# Nanobody mutations against an archaeal DUF1858 protein

The target is a DUF1858 domain-containing protein from Archaea.

Target sequence: MKTKKRALKQLVTKNMKIMEVIERFPEVAPILMSYGLHCVGCYVSDIETIGQGAMNHGIDEETIDMMIKDANQIVLEGIKESDIDNRAN

Starting nanobody, numbered sequentially along the chain: QVQLQESGGGLVQAGGSLKLSCTASGLTSSLYHMGWFRQIARKKREFVASIFIDVDFTNYLDSVKGRFIISRDDAKNTLYLQMNSLKPEDTAVYYCAAADRPINPANSEQYDYWGQGTQVTVSS

The two are predicted to dock like this:
């Protein structure tokens, strides 16, 4: 039986608009910038997807996949911290 | 022009711990990523862990997550890998790597700077 590497739905995909991702998950912005997406949050990027922005900066597909994996990791860590806080009330 | 020197390898029994160090010297202020890779004879270098220099973010190979902790001491320009709950399959030569530009941190071919490697042997 194949192990589901992503048992939970991906919250960030390369087809999502940069503005929407940063608005919902601001912790993703520093990750994208570390991969070379320096214009995160620019007005021009309100229609640009993460994948389009990455390609426009010369980032290859394999690196885009890793960037998306890292983005989802930091988002997931934030959700787990929120769940812990809620249980400790 | 970054030079990397690893230390801390050795022989340890399964379940034991080791802490690897990698001291960086030279033009270290421009680094984007540092990481640890490991190589078992005649196989490709396997990604183990990476740290983003200007972001509090680390990434791990799934099989070491929860057992290995990558960290960095900026004042000493030293990268660490704390390896806990070691298993025989962790036996490898461990390499420190660094990049001074945006790269795929899990892709060994994209790192420009490498140490000489340090042997870690985990006996059963």
């Amino acid at each position: 039986m194949k192990t589901k590497k992503r048992a939970l739905k991906q919250l960030v995909t390369k087809n999502m608009k940069i503005m929407e991702v940063i608005e919902r998950f601001p912790e993703v912005a520093p990750i994208l910038m570390s991969y070379g997406l320096h214009c995160v949050g620019c007005y021009v990027s309100d229609i640009e997807t993460i994948g389009q922005g990455a390609m426009n900066h010369g980032i290859d597909e394999e690196t885009i996949d890793m960037m998306i994996k890292d983005a989802n990791q930091i988002v997931l860590e934030g959700i787990k911290e929120s769940d812990i806080d809620n249980r400790a009330n | 022009q970054v030079q990397l020197q690893e230390s801390g390898g050795g022989l340890v029994q399964a379940g034991g711990s080791l802490k690897l160090s990698c001291t960086a010297s030279g033009l270290t202020s421009s680094l984007y990523h540092m990481g640890w890779f490991r190589q078992i004879a005649r196989k490709k270098r396997e990604f183990v862990a990476s740290i983003f220099i200007d972001v509090d973010f680390t990434n791990y190979l799934d099989s070491v997550k929860g057992r290995f902790i990558i960290s960095r001491d900026d004042a000493k320009n030293t990268l660490y890998l704390q390896m806990n709950s070691l298993k025989p399959e962790d036996t490898a030569v461990y390499y420190c790597a660094a990049a001074d530009r945006p790269i795929n941190p899990a892709n060994s071919e994209q790192y420009d700077y490498w140490g000489q490697g340090t042997q870690v042997t985990v006996s059963s």

All structures and outcomes here are computed predictions, and none has been confirmed by experiment.

## Step 1: F52M+P102A

In the starting binder, Phe52 of CDR2 rests against target Ser34 and Tyr35, while Pro102 of CDR3 meets target Tyr35 and Gly36. Replacing them with methionine and alanine is strongly disfavored by the calculation, so the starting design stays. The variant cannot be placed reliably on the target. The two rings may form a firm seat for Tyr35 that flexible or smaller side chains cannot supply, though either mutation could be responsible.

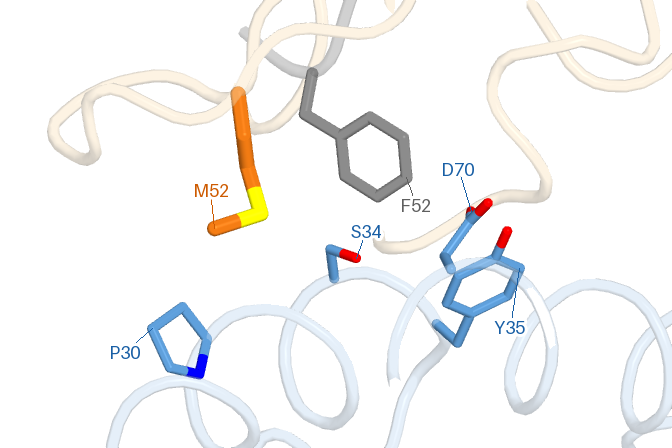
F52M near target Pro30, Ser34, Tyr35 and Asp70, with the old side chain in gray, the new one in orange and target residues in blue. Throughout, dashed lines are the polar contacts of just the one model drawn; the text goes by what most predictions agree on, which may be fewer bonds.

## Step 2: F57M+T58K

In CDR2, Phe57 lies against target Ile31, Asp70, Gln73 and Ile74, and the backbone of Thr58 hydrogen-bonds to target Gln73. Methionine and lysine here are predicted to be tolerated, with no clear gain, and are not kept.

Met57 reaches the same residues, suggesting that a flexible hydrophobic chain can stand in for the ring. Lys58 only grazes Gln73. Elsewhere, binder Phe52 gains contact with target Asp70 and binder Val55 with target Ile31, while binder Asn104 trades its contact with target Met66 for a hydrogen bond to Thr63. These shifts may offset the lost backbone bond.

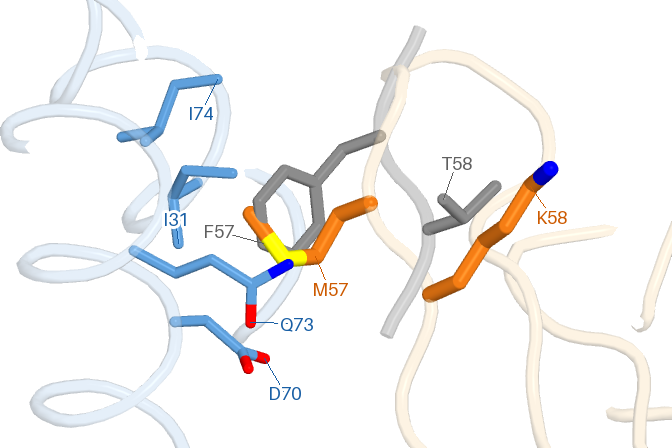
F57M+T58K beside target Ile31, Asp70, Gln73 and Ile74.

## Step 3: N104D+Q110L

Both mutations fall in CDR3, where Asn104 contacts target Thr63 and Met66, and Gln110 brushes target Asp60 and Thr63. The variant is expected to be a much weaker binder and is dropped. No dependable binding geometry emerges. A new negative charge near target Asp60 and Glu62 could be repelled, but the leucine may also contribute.

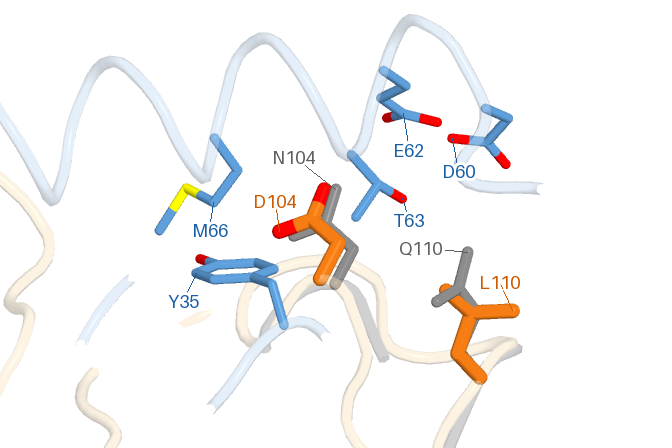
N104D+Q110L overlaid on the earlier pose, near target Asp60, Glu62, Thr63 and Met66.

## Step 4: H33N+V55I

His33 in CDR1 has only a glancing contact with target Ser34, and Val55 in CDR2 sits against target Pro30. The calculation favors this pair, which gives the best design so far.

Ile55 covers both Pro30 and Ile31 of the target, while Asn33 makes no consistent contact. Target Met66 now meets binder Pro105 instead of Asn104. Isoleucine's extra carbon plausibly fills out a hydrophobic patch, although its effect is not separated from that of H33N.

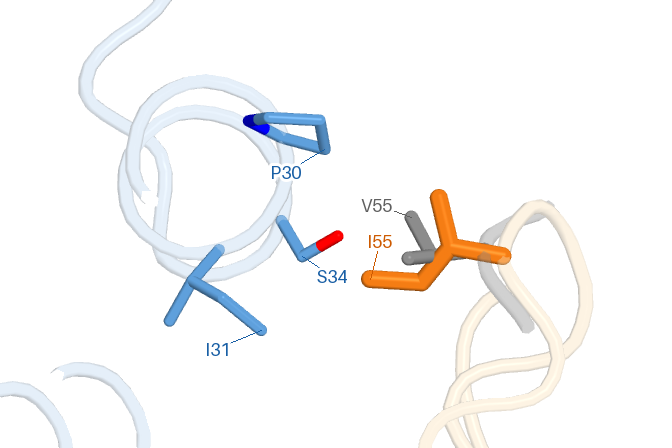
V55I beside target Pro30, Ile31 and Ser34.

## Step 5: F52N+P102Q

Polar amides replace binder Phe52 and Pro102, which together cover target Ser34, Tyr35 and Gly36. The change is predicted to be severely damaging and is discarded. With the complex now uncertain, new contacts cannot be assigned. As in step 1, the loss of rigid, nonpolar surface around Tyr35 is a reasonable explanation.

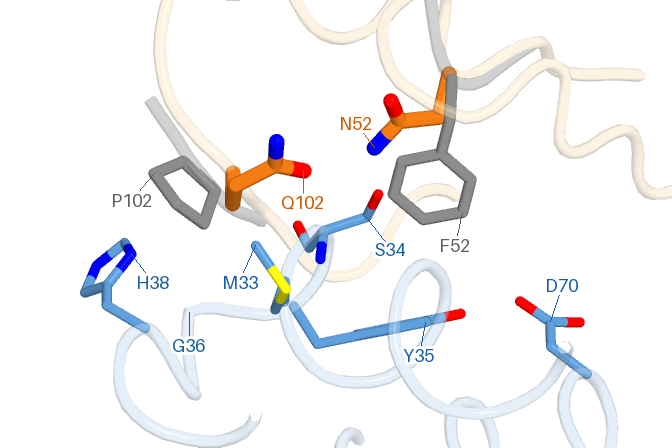
F52N+P102Q overlaid on the earlier pose, near target Ser34, Tyr35, Gly36 and Asp70.

## Step 6: P102L+N104L

Leucines replace two CDR3 residues: Pro102, against target Tyr35 and Gly36, and Asn104, against target Thr63. The calculation heavily disfavors the pair, and it is set aside. The variant has no well-defined position on the target. Hydrophobicity alone appears insufficient here, perhaps because the loop needs proline's constrained backbone or asparagine's compact polar group.

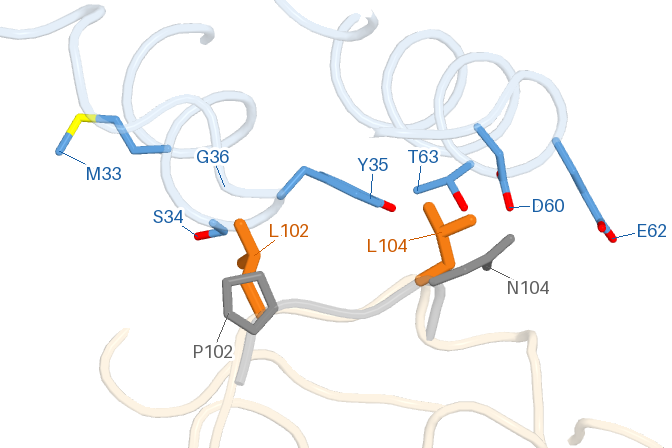
P102L+N104L overlaid on the earlier pose, near target Tyr35, Gly36 and Thr63.

## Step 7: F57Y+T58I

Binder Phe57, against target Ile31, Asp70, Gln73 and Ile74, acquires a hydroxyl. Its neighbor Thr58, whose backbone bonds to Gln73, becomes isoleucine. A weaker binder is expected, so neither mutation is kept.

Tyr57 retains packing with Ile31, Asp70 and Ile74 and hydrogen-bonds to Gln73 and the backbone of Asp70, while Ile58 hardly reaches Gln73. The new bonds may not repay the cost of removing water from the hydroxyl. Losing the bond at position 58 could also matter, although step 2 absorbs that loss.

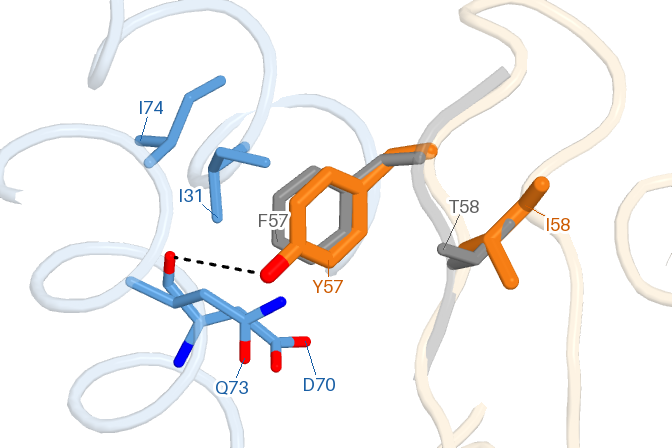
F57Y+T58I beside target Ile31, Asp70, Gln73 and Ile74.

## Step 8: N59R

Asn59 in CDR2 touches target Met66 and hydrogen-bonds to target Asp70. Arginine is predicted to be advantageous and joins H33N+V55I in the best design so far. Arg59 keeps the Met66 contact and forms a salt bridge with Asp70. The gain belongs to this single mutation and probably comes from pairing a positive guanidinium group with the target's carboxylate.

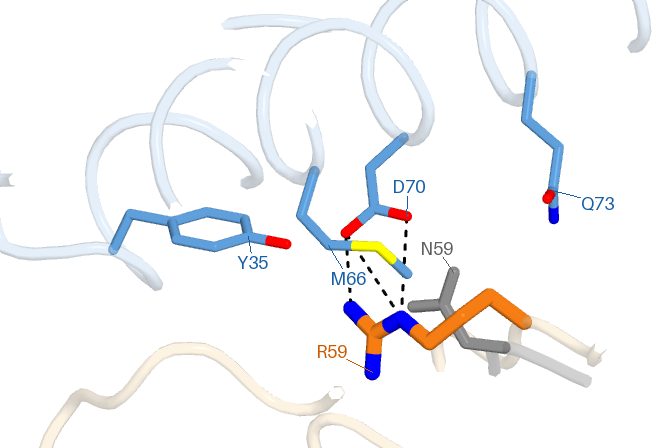
N59R among target Tyr35, Met66, Asp70 and Gln73.

## Step 9: I55A

Binder Ile55, which rests on target Pro30 in the best design so far, is trimmed to alanine. This is disfavored by the calculation, and isoleucine stays. Ala55 still touches Pro30, but a lone methyl group presumably buries less surface. That reading agrees with step 4, where the favored variant has the larger side chain.

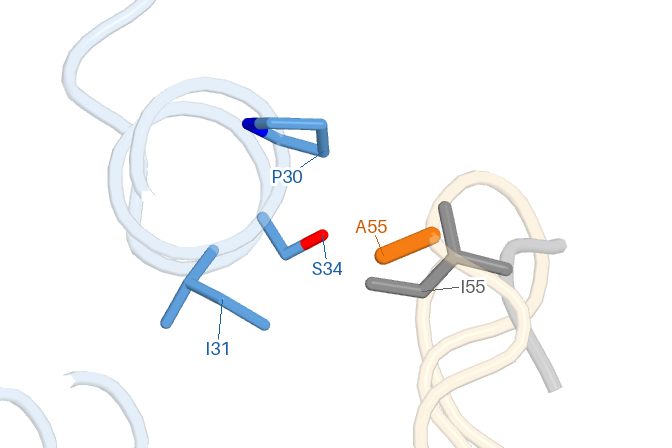
I55A beside target Pro30, Ile31 and Ser34.

## Step 10: S108P+Q110R

In CDR3, Ser108 has no lasting target contact, and Gln110 only skims target Asp60 and Thr63. Proline and arginine here are predicted to be highly damaging and are not adopted. No reliable complex is obtained, and the sparse original contacts do not explain the loss. An altered loop shape is one possibility.

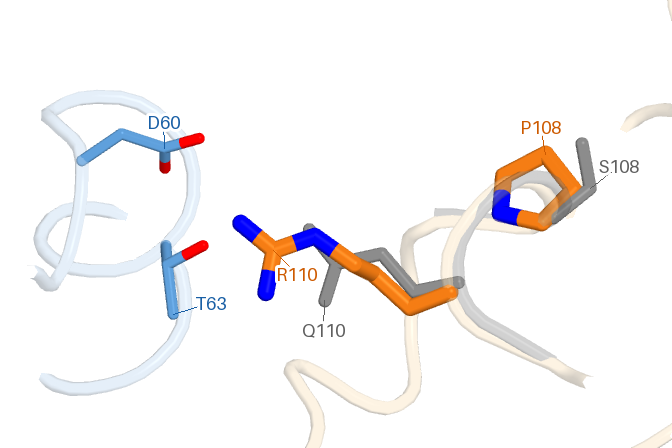
S108P+Q110R overlaid on the earlier pose, near target Asp60 and Thr63.

## Step 11: R59M

Methionine replaces binder Arg59, which contacts target Met66 and pairs with target Asp70. The result is expected to be a far weaker binder, so arginine remains. The variant's placement is uncertain. Methionine offers a long chain for packing but no charge or hydrogen-bond donor, which points to the Asp70 interaction as the important one.

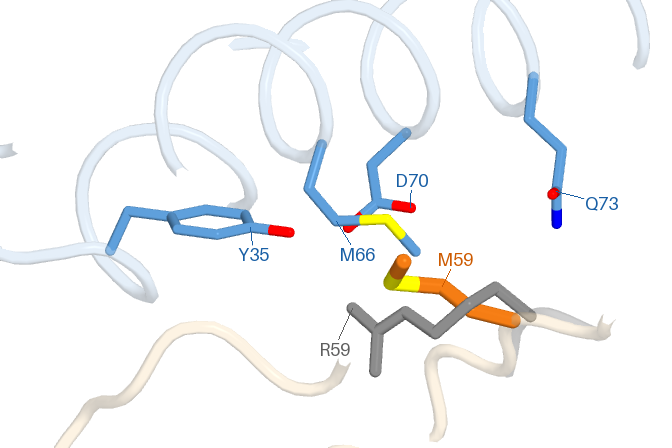
R59M overlaid on the earlier pose, near target Tyr35, Met66, Asp70 and Gln73.

## Step 12: R59V+I103V

Valines replace binder Arg59, the partner of target Met66 and Asp70, and CDR3 Ile103, which lightly touches target Tyr35. The calculation strongly disfavors the combination, leaving the best design so far unchanged. There is no trustworthy pose to inspect. Losing the salt bridge could suffice, given step 11, but I103V may add to the cost.

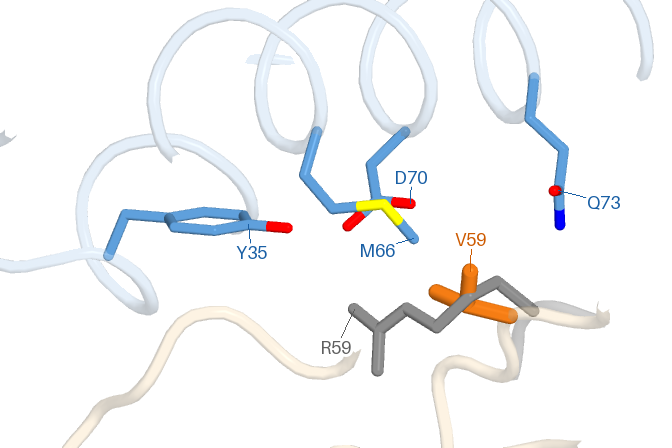
R59V overlaid on the earlier pose, near target Tyr35, Met66, Asp70 and Gln73.

## Step 13: Y32Q+D54K

Tyr32 in CDR1 lies against target Ser34 at this stage, while Asp54 in CDR2 has no stable target contact. With glutamine and lysine, the design is expected to be a stronger binder, and both mutations are carried forward.

Neither new residue makes a persistent contact, and binder Ala106 loses its contact with target Met66, so the contacts do not account for the gain. Swapping a negative charge for a positive one might suit this acidic face of the target, but that is conjecture.

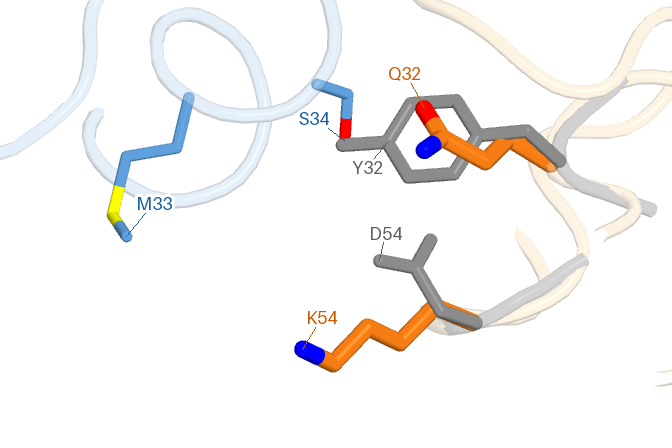
Y32Q+D54K near target Met33 and Ser34.

## Step 14: R59N

Binder Arg59, now packed against and salt-bridged to target Asp70, reverts to asparagine. The reversion is predicted to be very damaging and is rejected. It yields no convincing pose, even though Asn59 hydrogen-bonds to Asp70 in the starting design. The design may have become more dependent on the salt bridge after Y32Q+D54K.

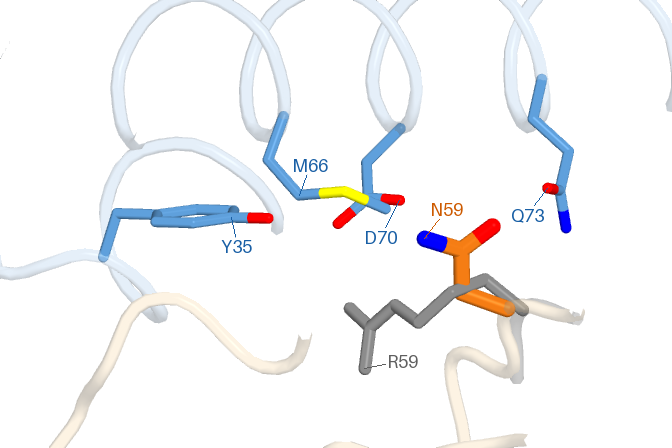
R59N overlaid on the earlier pose, near target Tyr35, Met66, Asp70 and Gln73.

## Step 15: I103L

Ile103 in CDR3, in marginal contact with target Tyr35, becomes its isomer leucine. This is sharply disfavored by the calculation, and isoleucine is retained. Leu103 forms a backbone-to-backbone hydrogen bond with target Ser34, which does not explain a loss. Isoleucine's branching next to the backbone may help shape the loop that presents binder Pro102 and Pro105.

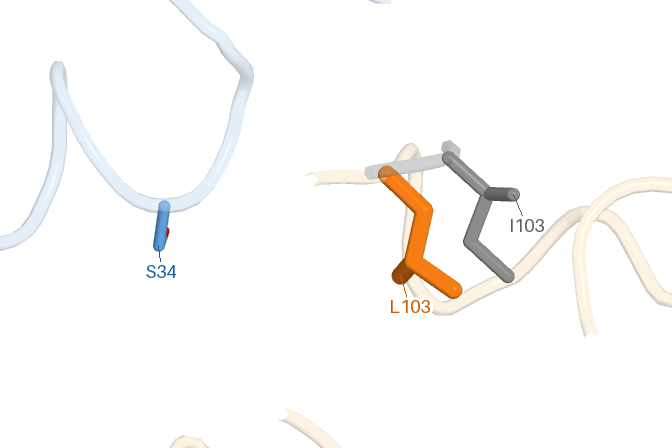
I103L beside target Ser34.

## Step 16: R59K+N104Y

Lysine replaces binder Arg59, the salt-bridge partner of target Asp70, and tyrosine replaces binder Asn104, which contacts target Thr63. A much weaker binder is expected, and the pair is not kept. The prediction settles on no clear arrangement. Lysine preserves the charge but may lack arginine's reach and bonding geometry, or tyrosine may be too bulky beside Thr63.

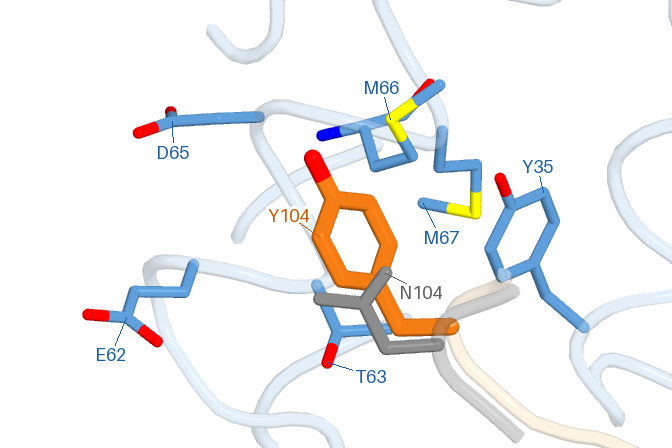
N104Y overlaid on the earlier pose, near target Tyr35, Glu62, Thr63 and Met66.

## Final design: Y32Q+H33N+D54K+V55I+N59R

The best design overall comes from step 13 and includes the mutations from steps 4 and 8. The calculation favors it by a large margin over the start, and its interface is predicted with confidence.

Final sequence: QVQLQESGGGLVQAGGSLKLSCTASGLTSSLQNMGWFRQIARKKREFVASIFIKIDFTRYLDSVKGRFIISRDDAKNTLYLQMNSLKPEDTAVYYCAAADRPINPANSEQYDYWGQGTQVTVSS

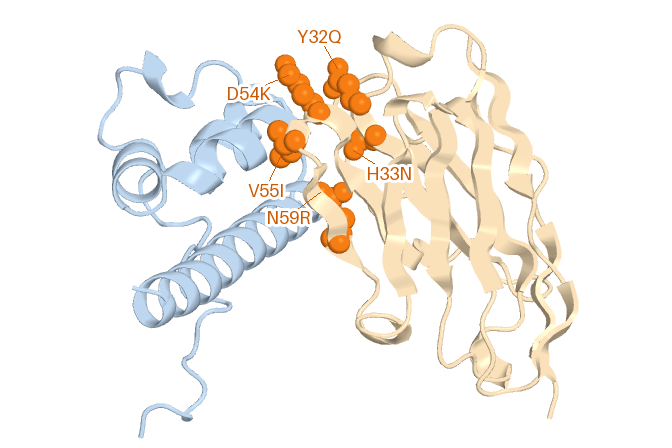
The whole final complex, with the target in pale blue, the binder in pale orange and side chains that differ from the start as orange spheres.

## What this target wants from a binder

The predictions favor an interface carried by CDR2 and CDR3 on a largely helical surface. The clearest preference is for arginine at binder position 59, paired with target Asp70. Position 55 favors a sizeable aliphatic side chain such as isoleucine over target Pro30 and Ile31. Position 57 suits a hydrophobic group against target Ile31 and Ile74, either phenylalanine or, alongside T58K, methionine. The backbone bond from binder Thr58 to target Gln73 appears dispensable in that pairing.

Around target Tyr35, the predictions favor keeping binder Phe52, Pro102 and Ile103, with Asn104 against target Thr63. The evidence for positions 52, 102 and 104 comes only from paired mutations, and binder Pro105, which contacts target Tyr35 and Met66, is untested.

The changes predicted to be worth avoiding are a neutral residue at binder position 59, alanine at 55 and the F57Y+T58I pair. CDR3 calls for particular caution: every variant that alters it is strongly disfavored, even where the original residue scarcely meets the target.